Engineer: The target is a universal stress protein from Desulfosarcinaceae: MKKIKKILAACDLSAYTGDVLDTAIGLADSLDAGLLVINVINQRDMDSMQKALEKIAFGYENVPISLAQHRADMESERLQSLREAIARAGGADRECDYLIKIGDPFQVIVEVIDQEQADLVVIGTKGRSNLSDVLQGSIAERLFRRCPVPLLSVRISGRGGHSTD

The starting nanobody, numbered sequentially like the target, is: QVQLVESGGGLVQPGGSLRLSCAASGSISRFMATGWYRQAPGEQRESVASMYSSGRITYADSVKGRFTISRDNAKNTVALQMNSLKPEDTAVYYCHALALDDGIWRDYWGQGTQVTVSS

A model of the two together, with the target as the first chain:
Amino acid sequence: MKKIKKILAACDLSAYTGDVLDTAIGLADSLDAGLLVINVINQRDMDSMQKALEKIAFGYENVPISLAQHRADMESERLQSLREAIARAGGADRECDYLIKIGDPFQVIVEVIDQEQADLVVIGTKGRSNLSDVLQGSIAERLFRRCPVPLLSVRISGRGGHSTD
Amino acid sequence: QVQLVESGGGLVQPGGSLRLSCAASGSISRFMATGWYRQAPGEQRESVASMYSSGRITYADSVKGRFTISRDNAKNTVALQMNSLKPEDTAVYYCHALALDDGIWRDYWGQGTQVTVSS
């Protein structure tokens, strides 16, 4: 029997993050497993930010903030949001590990599974860009087909009226 | 590998003061946040005071104006000065750090120190 020692929860900080974390924390506690929470900043969003910052710097001689500082600010915001979401899911006193990565979400998650030796991945059935009942044109669909470890897909509960567009 | 060690807890009377100190041992490359949490019996652990790498400091509303967080970078310590203590401040106080370790952000917790405010 394969022992689950490390769970990777993939969170996009959408309205669905709470359900994903509630399940991942419950499993980690029940299995006495470590919990690694990942958020991936989509490379396209990072590229758009970089282009916007380059325009601002070009138009103003004394722009004091570098691209490195903006990346650090994004990392800090995402990390704080993940910690707040974990606290709301009942994990405020939990030791958690966090990764904030930049790239293609599917590729990054698969890389992290190998690098961190995750035994189980927990993800939602919908994500940030999937606001309708679309069958899967998303990271969840790619993981369903290609995830190298067991995958638990959390069905989004009726808890949330927090889908704002 | 990283260990947080608290000191300074104890028994005081209402209106008294205590100074908690937390020393970090081991290799810590970067902090995102450090500070103090507390947990009273039967309650969830709550943030008391936090200091972020941005320079921002936050306090719980119940302690504003009475508690002051400070950091000594040379000694790698964080302290909580607690003045005008009330019975409601009775709790186990935990040192906390959110720090980067080998590419991963981790929560580190001390073992906790008891603060009891009672006449």

Analyst: All structures and binding changes here come from a computational model's view of each variant's interface, and none is measured.

Engineer: The binder's Arg106, in CDR3, rests against the target's Asp97 and forms a salt bridge with it. Tell me if Arg106Lys compromises binding.

Analyst: No, predicted binding is intact. Lysine still lies against Asp97, though the salt bridge goes, as does a backbone hydrogen bond from binder Asp107 to target Cys96. That salt bridge seems dispensable. With no gain, the starting design remains the current lead.

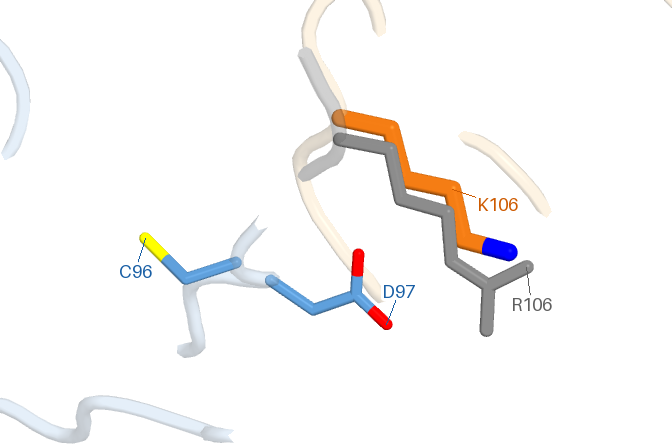
Arg106Lys beside target Cys96 and Asp97, with the old side chain gray, the new one orange and the target's residues blue. Only one of the repeated predictions is pictured each time, with dashes for its possible hydrogen bonds; some don't hold up in repeat predictions, and the text doesn't count them.

Engineer: Binder Ala33, in CDR1, has no consistent contact with the target. Any binding penalty from Ala33Ser?

Analyst: None; the model predicts a bonus, and this candidate becomes the current lead. Serine makes no consistent contact either. Elsewhere, binder Asp107 gains contacts with target Glu95 and the Cys96 backbone, and binder Trp109 meets target Asp93. The effect is presumably indirect, and the contacts don't show how it arises.

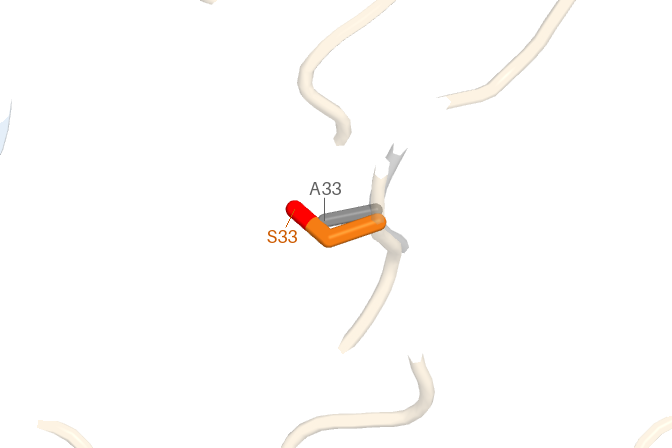
Ala33Ser, with no target residue near enough to draw.

Engineer: Trp105 in the binder's CDR3 lies against target Glu75, Leu79 and Tyr98, hydrogen-bonds to Glu75 and pairs backbones with Tyr98. Does the Trp105Tyr variant retain less affinity than the current lead?

Analyst: Yes, it is predicted to retain less, so tryptophan stays. Tyrosine keeps the hydrogen bonds but loses the packing against Glu75, and binder Trp109 loses a hydrogen bond to the target's Arg94 backbone. The larger indole ring probably fills the space between the target's helix and strand better.

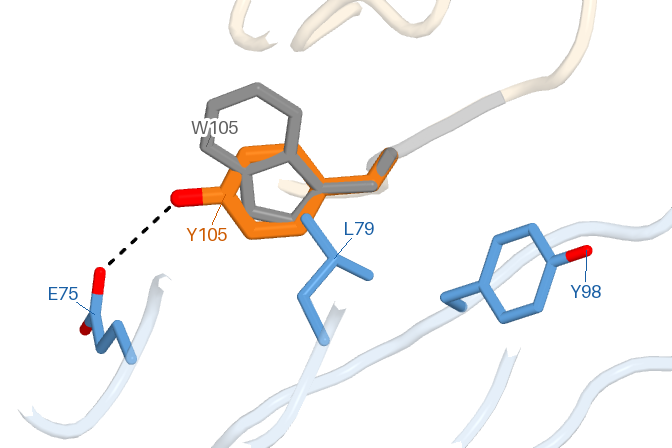
Trp105Tyr with target Glu75, Leu79 and Tyr98.

Engineer: Back to binder Arg106 and its salt bridge with target Asp97. How would Arg106Pro change engagement with the target?

Analyst: It greatly weakens predicted engagement and is dropped. The binder adopts a different pose, with no lasting contact from proline. Since lysine is tolerated without the salt bridge, the backbone is the likelier problem. Proline lacks an amide hydrogen and restricts the chain, here between binder residues 105 and 107, which both pair with the target's backbone.

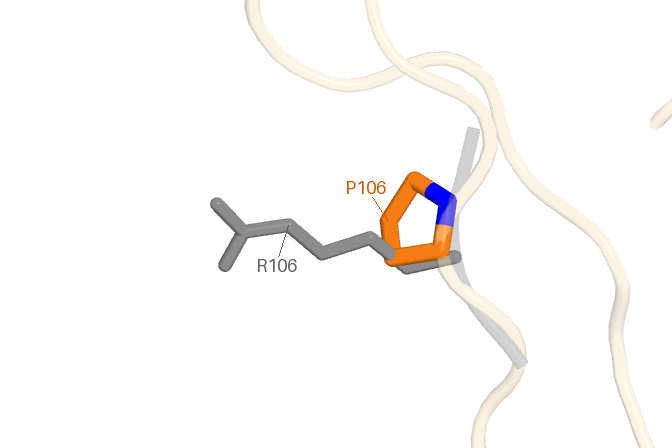
Arg106Pro, with the old binder laid onto the new pose and no target residue within drawing range.

Engineer: The binder's Ile104, also in CDR3, sits against Asp97 and Leu99 on the target's strand. After Ile104Val, does it bind more or less avidly?

Analyst: Apparently neither; predicted binding is about the same, and the current lead stands. Valine reaches both residues too, so isoleucine's extra carbon seems to add little.

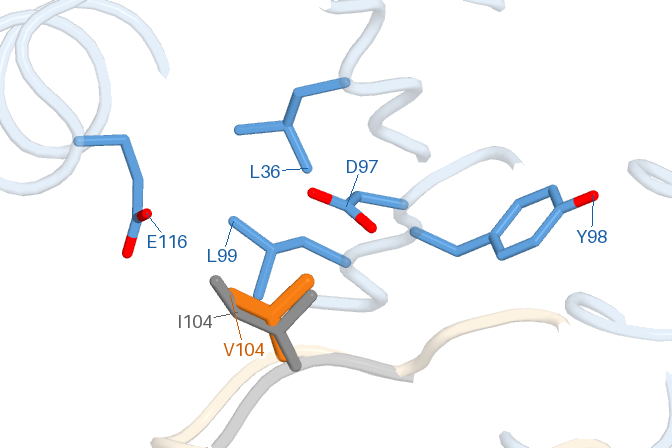
Ile104Val with target Leu36, Asp97, Tyr98, Leu99 and Glu116.

Engineer: In the binder's CDR2, Tyr52 leans on Gln80 of the target's helix and hydrogen-bonds to it. Is the Tyr52Gly version a better binder than the current lead?

Analyst: Yes, it's the better binder in the prediction, and it is carried forward. Gly52 bonds to Gln80 through its backbone. Binder Ser50 also gains a hydrogen bond to Gln80, the binder's Met32 backbone bonds to target Ser76, and binder Tyr37 meets target Ala92. Hydrogen bonds from binder His96 to target Arg83 and from binder Trp109 to target Arg94 are lost. Removing the ring probably lets CDR2 settle closer to the helix.

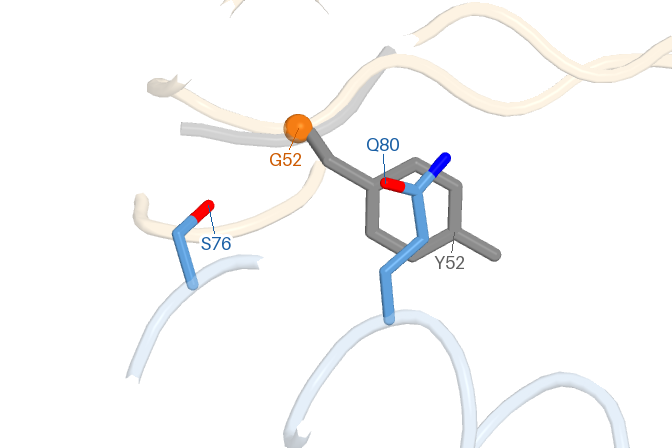
Tyr52Gly with target Ser76 and Gln80, the old binder laid onto the new pose.

Engineer: Binder Arg56, in CDR2, now forms salt bridges with target Glu77 and Glu84, hydrogen-bonds to Ser81 and, through its backbone, to Gln80, and lies along Glu77 and Gln80. Tell me if Arg56Thr compromises binding.

Analyst: Yes, predicted binding is severely compromised, so arginine stays. Threonine has no stable contact, and the contacts that binder Met32, Tyr37 and Ser50 gained with Gly52 disappear. A short, neutral side chain presumably cannot span the helix's glutamates or complement their charge.

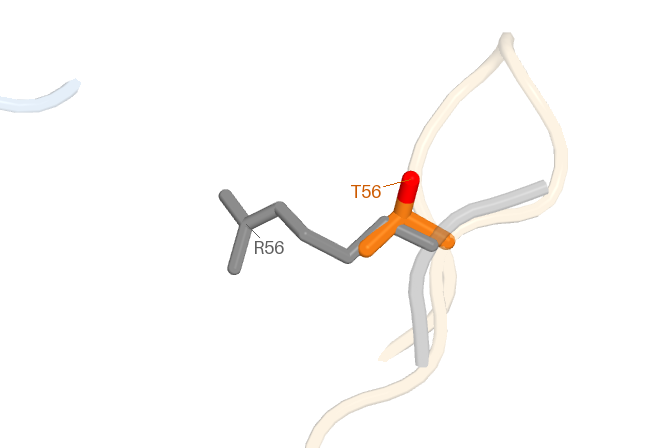
Arg56Thr, with the old binder laid onto the new pose and no target residue close enough to show.

Engineer: Take the same binder arginine, bridging target Glu77 and Glu84. Any binding penalty from Arg56Ser?

Analyst: Yes, a large predicted penalty, and the current lead is unchanged. Serine also falls out of contact, and the same supporting contacts go. That argues against threonine's branching being the cause, and suggests Arg56 helps hold the whole pose.

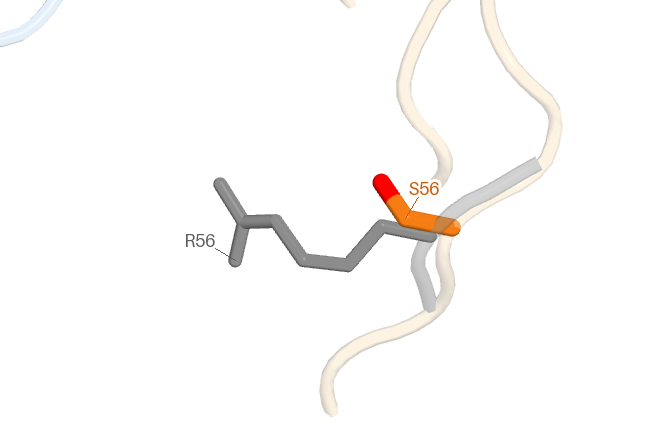
Arg56Ser, with the old binder laid onto the new pose and no target residue near enough to draw.

Engineer: Ser54 in the binder's CDR2 touches target Asp73, hydrogen-bonds to Glu77 and bonds through its backbone to Ser76. Does the Ser54Asn variant retain less affinity than the current lead?

Analyst: Yes, the model has it retaining less, so serine is kept. Asparagine holds none of those contacts, and binder Met32, Tyr37 and Ser50 again lose their recent gains. The loop may sit too close to the helix for a larger side chain.

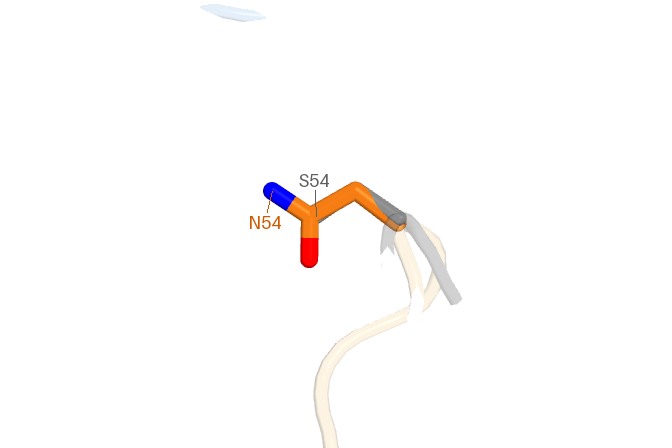
Ser54Asn, with the old binder laid onto the new pose and no target residue within drawing range.

Engineer: Binder Leu98, in CDR3, nestles against target Leu79, Arg83 and Tyr98. How would Leu98Ser change engagement?

Analyst: It sharply weakens predicted engagement and is set aside. The model cannot place the binder with confidence, so there are no new contacts to interpret. Leucine probably covers a hydrophobic patch that small, polar serine would leave poorly filled.

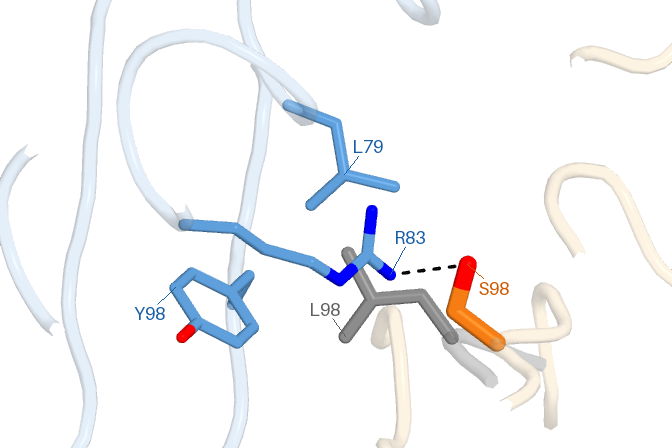
Leu98Ser with target Leu79, Arg83 and Tyr98.

Engineer: In the current lead, binder Ile104 touches only target Asp97. After Ile104Leu, does it bind more or less avidly?

Analyst: More avidly, the prediction suggests, and this becomes the current lead. Leucine keeps Asp97 and reaches target Leu99 and Glu116, although binder Ser54 loses its hydrogen bond to target Glu77. Isoleucine and valine both branch next to the backbone, whereas leucine branches farther out, which may suit this surface better in the present pose.

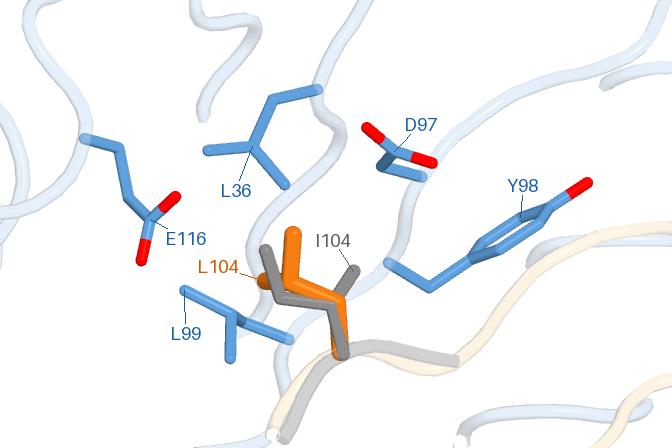
Ile104Leu with target Leu36, Asp97, Tyr98, Leu99 and Glu116.

Engineer: Ile57 in the binder's CDR2 has no regular partner on the target. Is the Ile57Thr version a better binder than the current lead?

Analyst: No, it's predicted to be a poorer one, so isoleucine stays. Threonine only grazes target Gln80, while binder Ser54 loses its backbone bond to target Ser76. Isoleucine may support the loop's shape, but the contacts don't settle that.

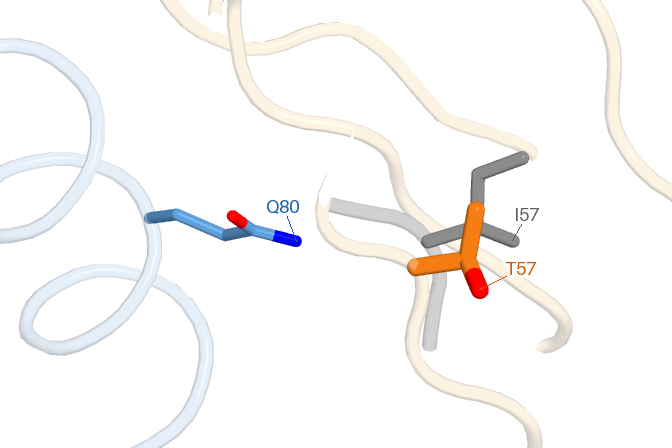
Ile57Thr with target Gln80.

Engineer: Binder Ser54 still touches target Asp73 and bonds through its backbone to Ser76. Tell me if Ser54His compromises binding.

Analyst: Yes, predicted binding is badly compromised, and the swap is discarded. Histidine hydrogen-bonds to target Gln69 instead. Binder Ser50 loses its bonds to target Gln80 and Glu84, and binder Tyr37 leaves target Ala92. As with asparagine, extra bulk seems to disturb how CDR2 sits.

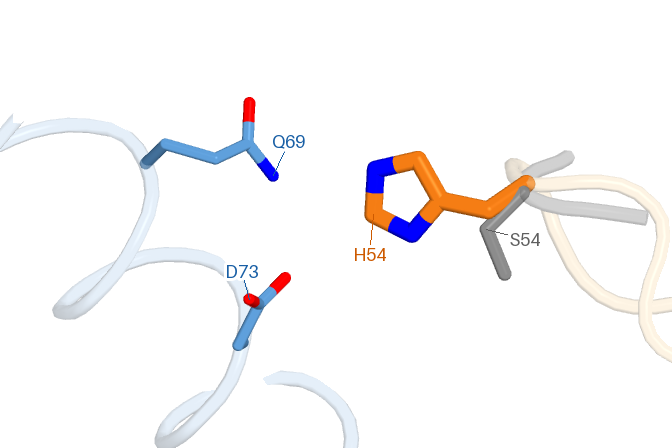
Ser54His with target Gln69 and Asp73, the old binder laid onto the new pose.

Engineer: The binder's Gly52 contacts target Gln80 through a backbone hydrogen bond. Any binding penalty from Gly52Arg?

Analyst: Yes, a heavy predicted penalty, so glycine remains. Arginine hydrogen-bonds to Gln80, as tyrosine does, but the same Ser50 and Tyr37 contacts are lost. Binder His96 and Leu98 regain contact with target Arg83, evidently without compensating. A large side chain here probably holds the loop away from the helix.

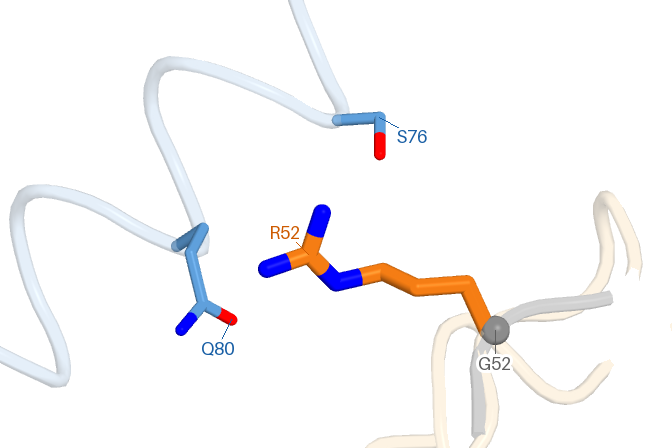
Gly52Arg with target Ser76 and Gln80, the old binder laid onto the new pose.

Engineer: Asp107 in the binder's CDR3 forms a salt bridge with target Arg83, hydrogen-bonds to Tyr98 and the Cys96 backbone, and touches Glu95. Does the Asp107His variant retain less affinity than the current lead?

Analyst: Yes, far less by the prediction, and aspartate is kept. No reliable pose emerges. Histidine is bulkier and lacks the negative charge that complements Arg83, so it probably breaks a network tying the binder to the target's helix, loop and strand.

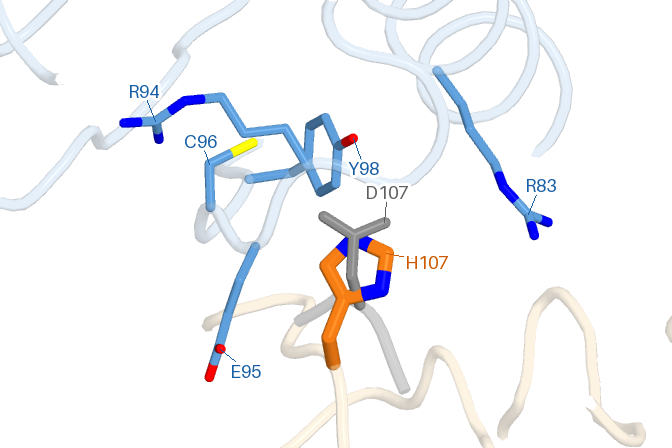
Asp107His with target Arg83, Arg94, Glu95, Cys96 and Tyr98.

Engineer: With Leu104 now in place, binder Ser54 meets target Asp73 and Ser76. How would Ser54Asn change engagement in this background?

Analyst: It weakens predicted engagement here too, so the current lead holds. Asparagine rests against Ser76 but loses the backbone bond to it and the Asp73 contact. Seeing this in both backgrounds supports the idea that the position needs a small residue.

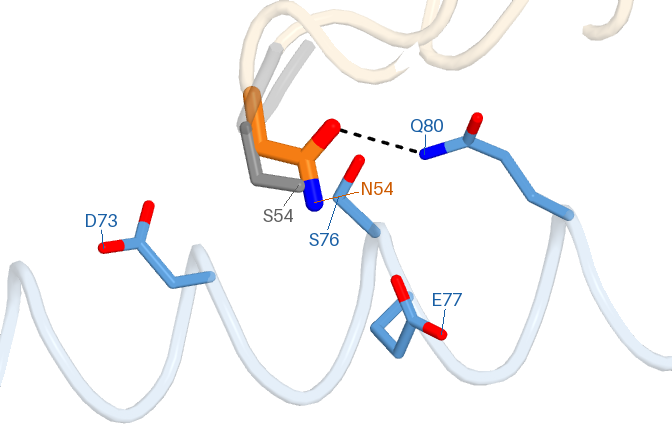
Ser54Asn with target Asp73, Ser76, Glu77 and Gln80.

Engineer: Return to binder Gly52 and its backbone bond to target Gln80. After Gly52Lys, does it bind more or less avidly?

Analyst: Much less avidly, the model suggests, and the swap is dropped. Lysine bonds to Gln80, but binder Ser50 and Tyr37 lose the same contacts as with arginine. Neutral tyrosine also trails glycine, so size is a likelier explanation than charge alone.

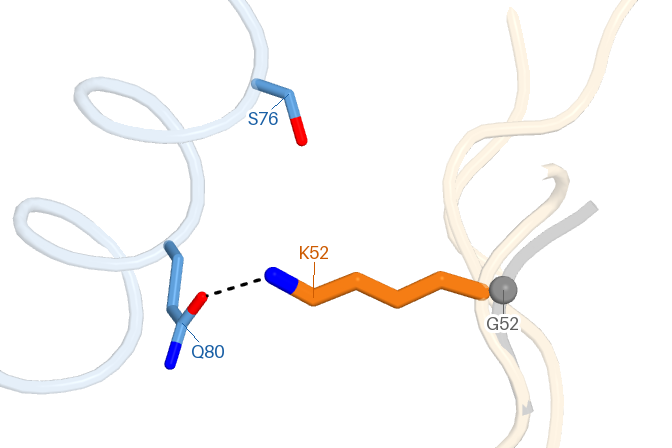
Gly52Lys with target Ser76 and Gln80, the old binder laid onto the new pose.

Engineer: Binder Arg56 engages target Glu77, Gln80, Ser81 and Glu84. Is the Arg56Lys version a better binder than the current lead?

Analyst: No, it's predicted to be far poorer, and arginine stays. Lysine merely brushes Gln80 and forms neither salt bridge, while binder Ser54 loses its backbone bond to target Ser76. Positive charge alone seems insufficient. Arginine's broad guanidinium group can bond in several directions at once, which lysine, serine and threonine apparently cannot reproduce here.

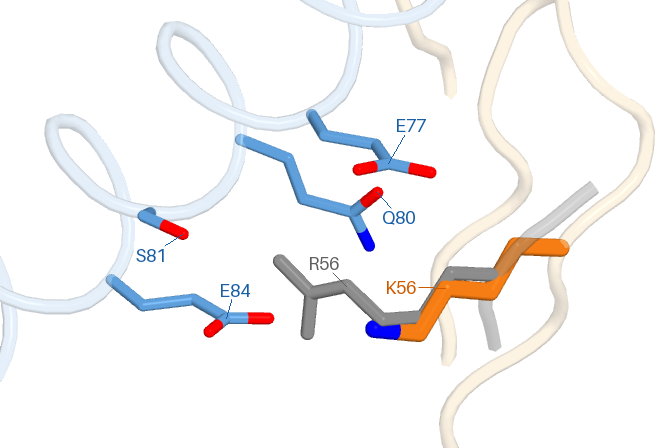
Arg56Lys with target Glu77, Gln80, Ser81 and Glu84.

Engineer: Which design comes out best overall?

Analyst: The one carrying Ala33Ser, Tyr52Gly and Ile104Leu. It is predicted to bind far better than the start, with a confidently modelled interface. Its sequence is: QVQLVESGGGLVQPGGSLRLSCAASGSISRFMSTGWYRQAPGEQRESVASMGSSGRITYADSVKGRFTISRDNAKNTVALQMNSLKPEDTAVYYCHALALDDGLWRDYWGQGTQVTVSS

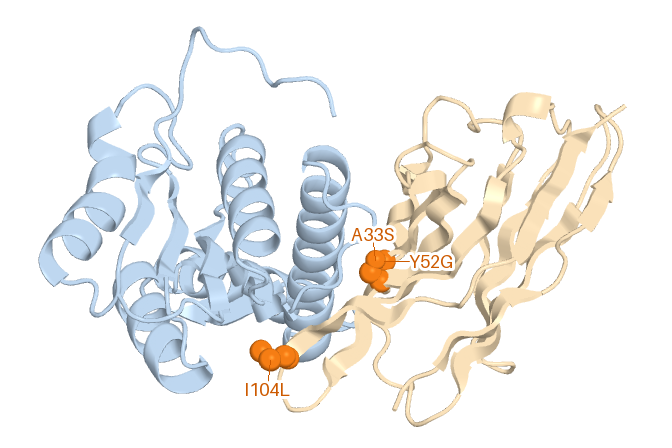
The final complex, with the target pale blue, the binder pale orange and the side chains that differ from the start as orange spheres.

Engineer: What does this target want from a binder?

Analyst: Along the target's helix from Asp73 to Glu84, the predictions favor a compact CDR2, with glycine at binder position 52, serine at 54 and arginine at 56 to bridge target Glu77 and Glu84.

In CDR3, they favor leucine at 98 and tryptophan at 105 over target Leu79 and Tyr98, leucine at 104 toward target Leu99 and Glu116, and aspartate at 107 against target Arg83. Binder position 106 accepts arginine or lysine. Serine at 33 and isoleucine at 57 are preferred despite lacking direct contacts.

The predictions argue against bulk at binder positions 52 and 54, smaller side chains at 98 and 105, replacing Arg56 even with lysine, giving up the acid at 107, and proline where CDR3 pairs with the target's backbone.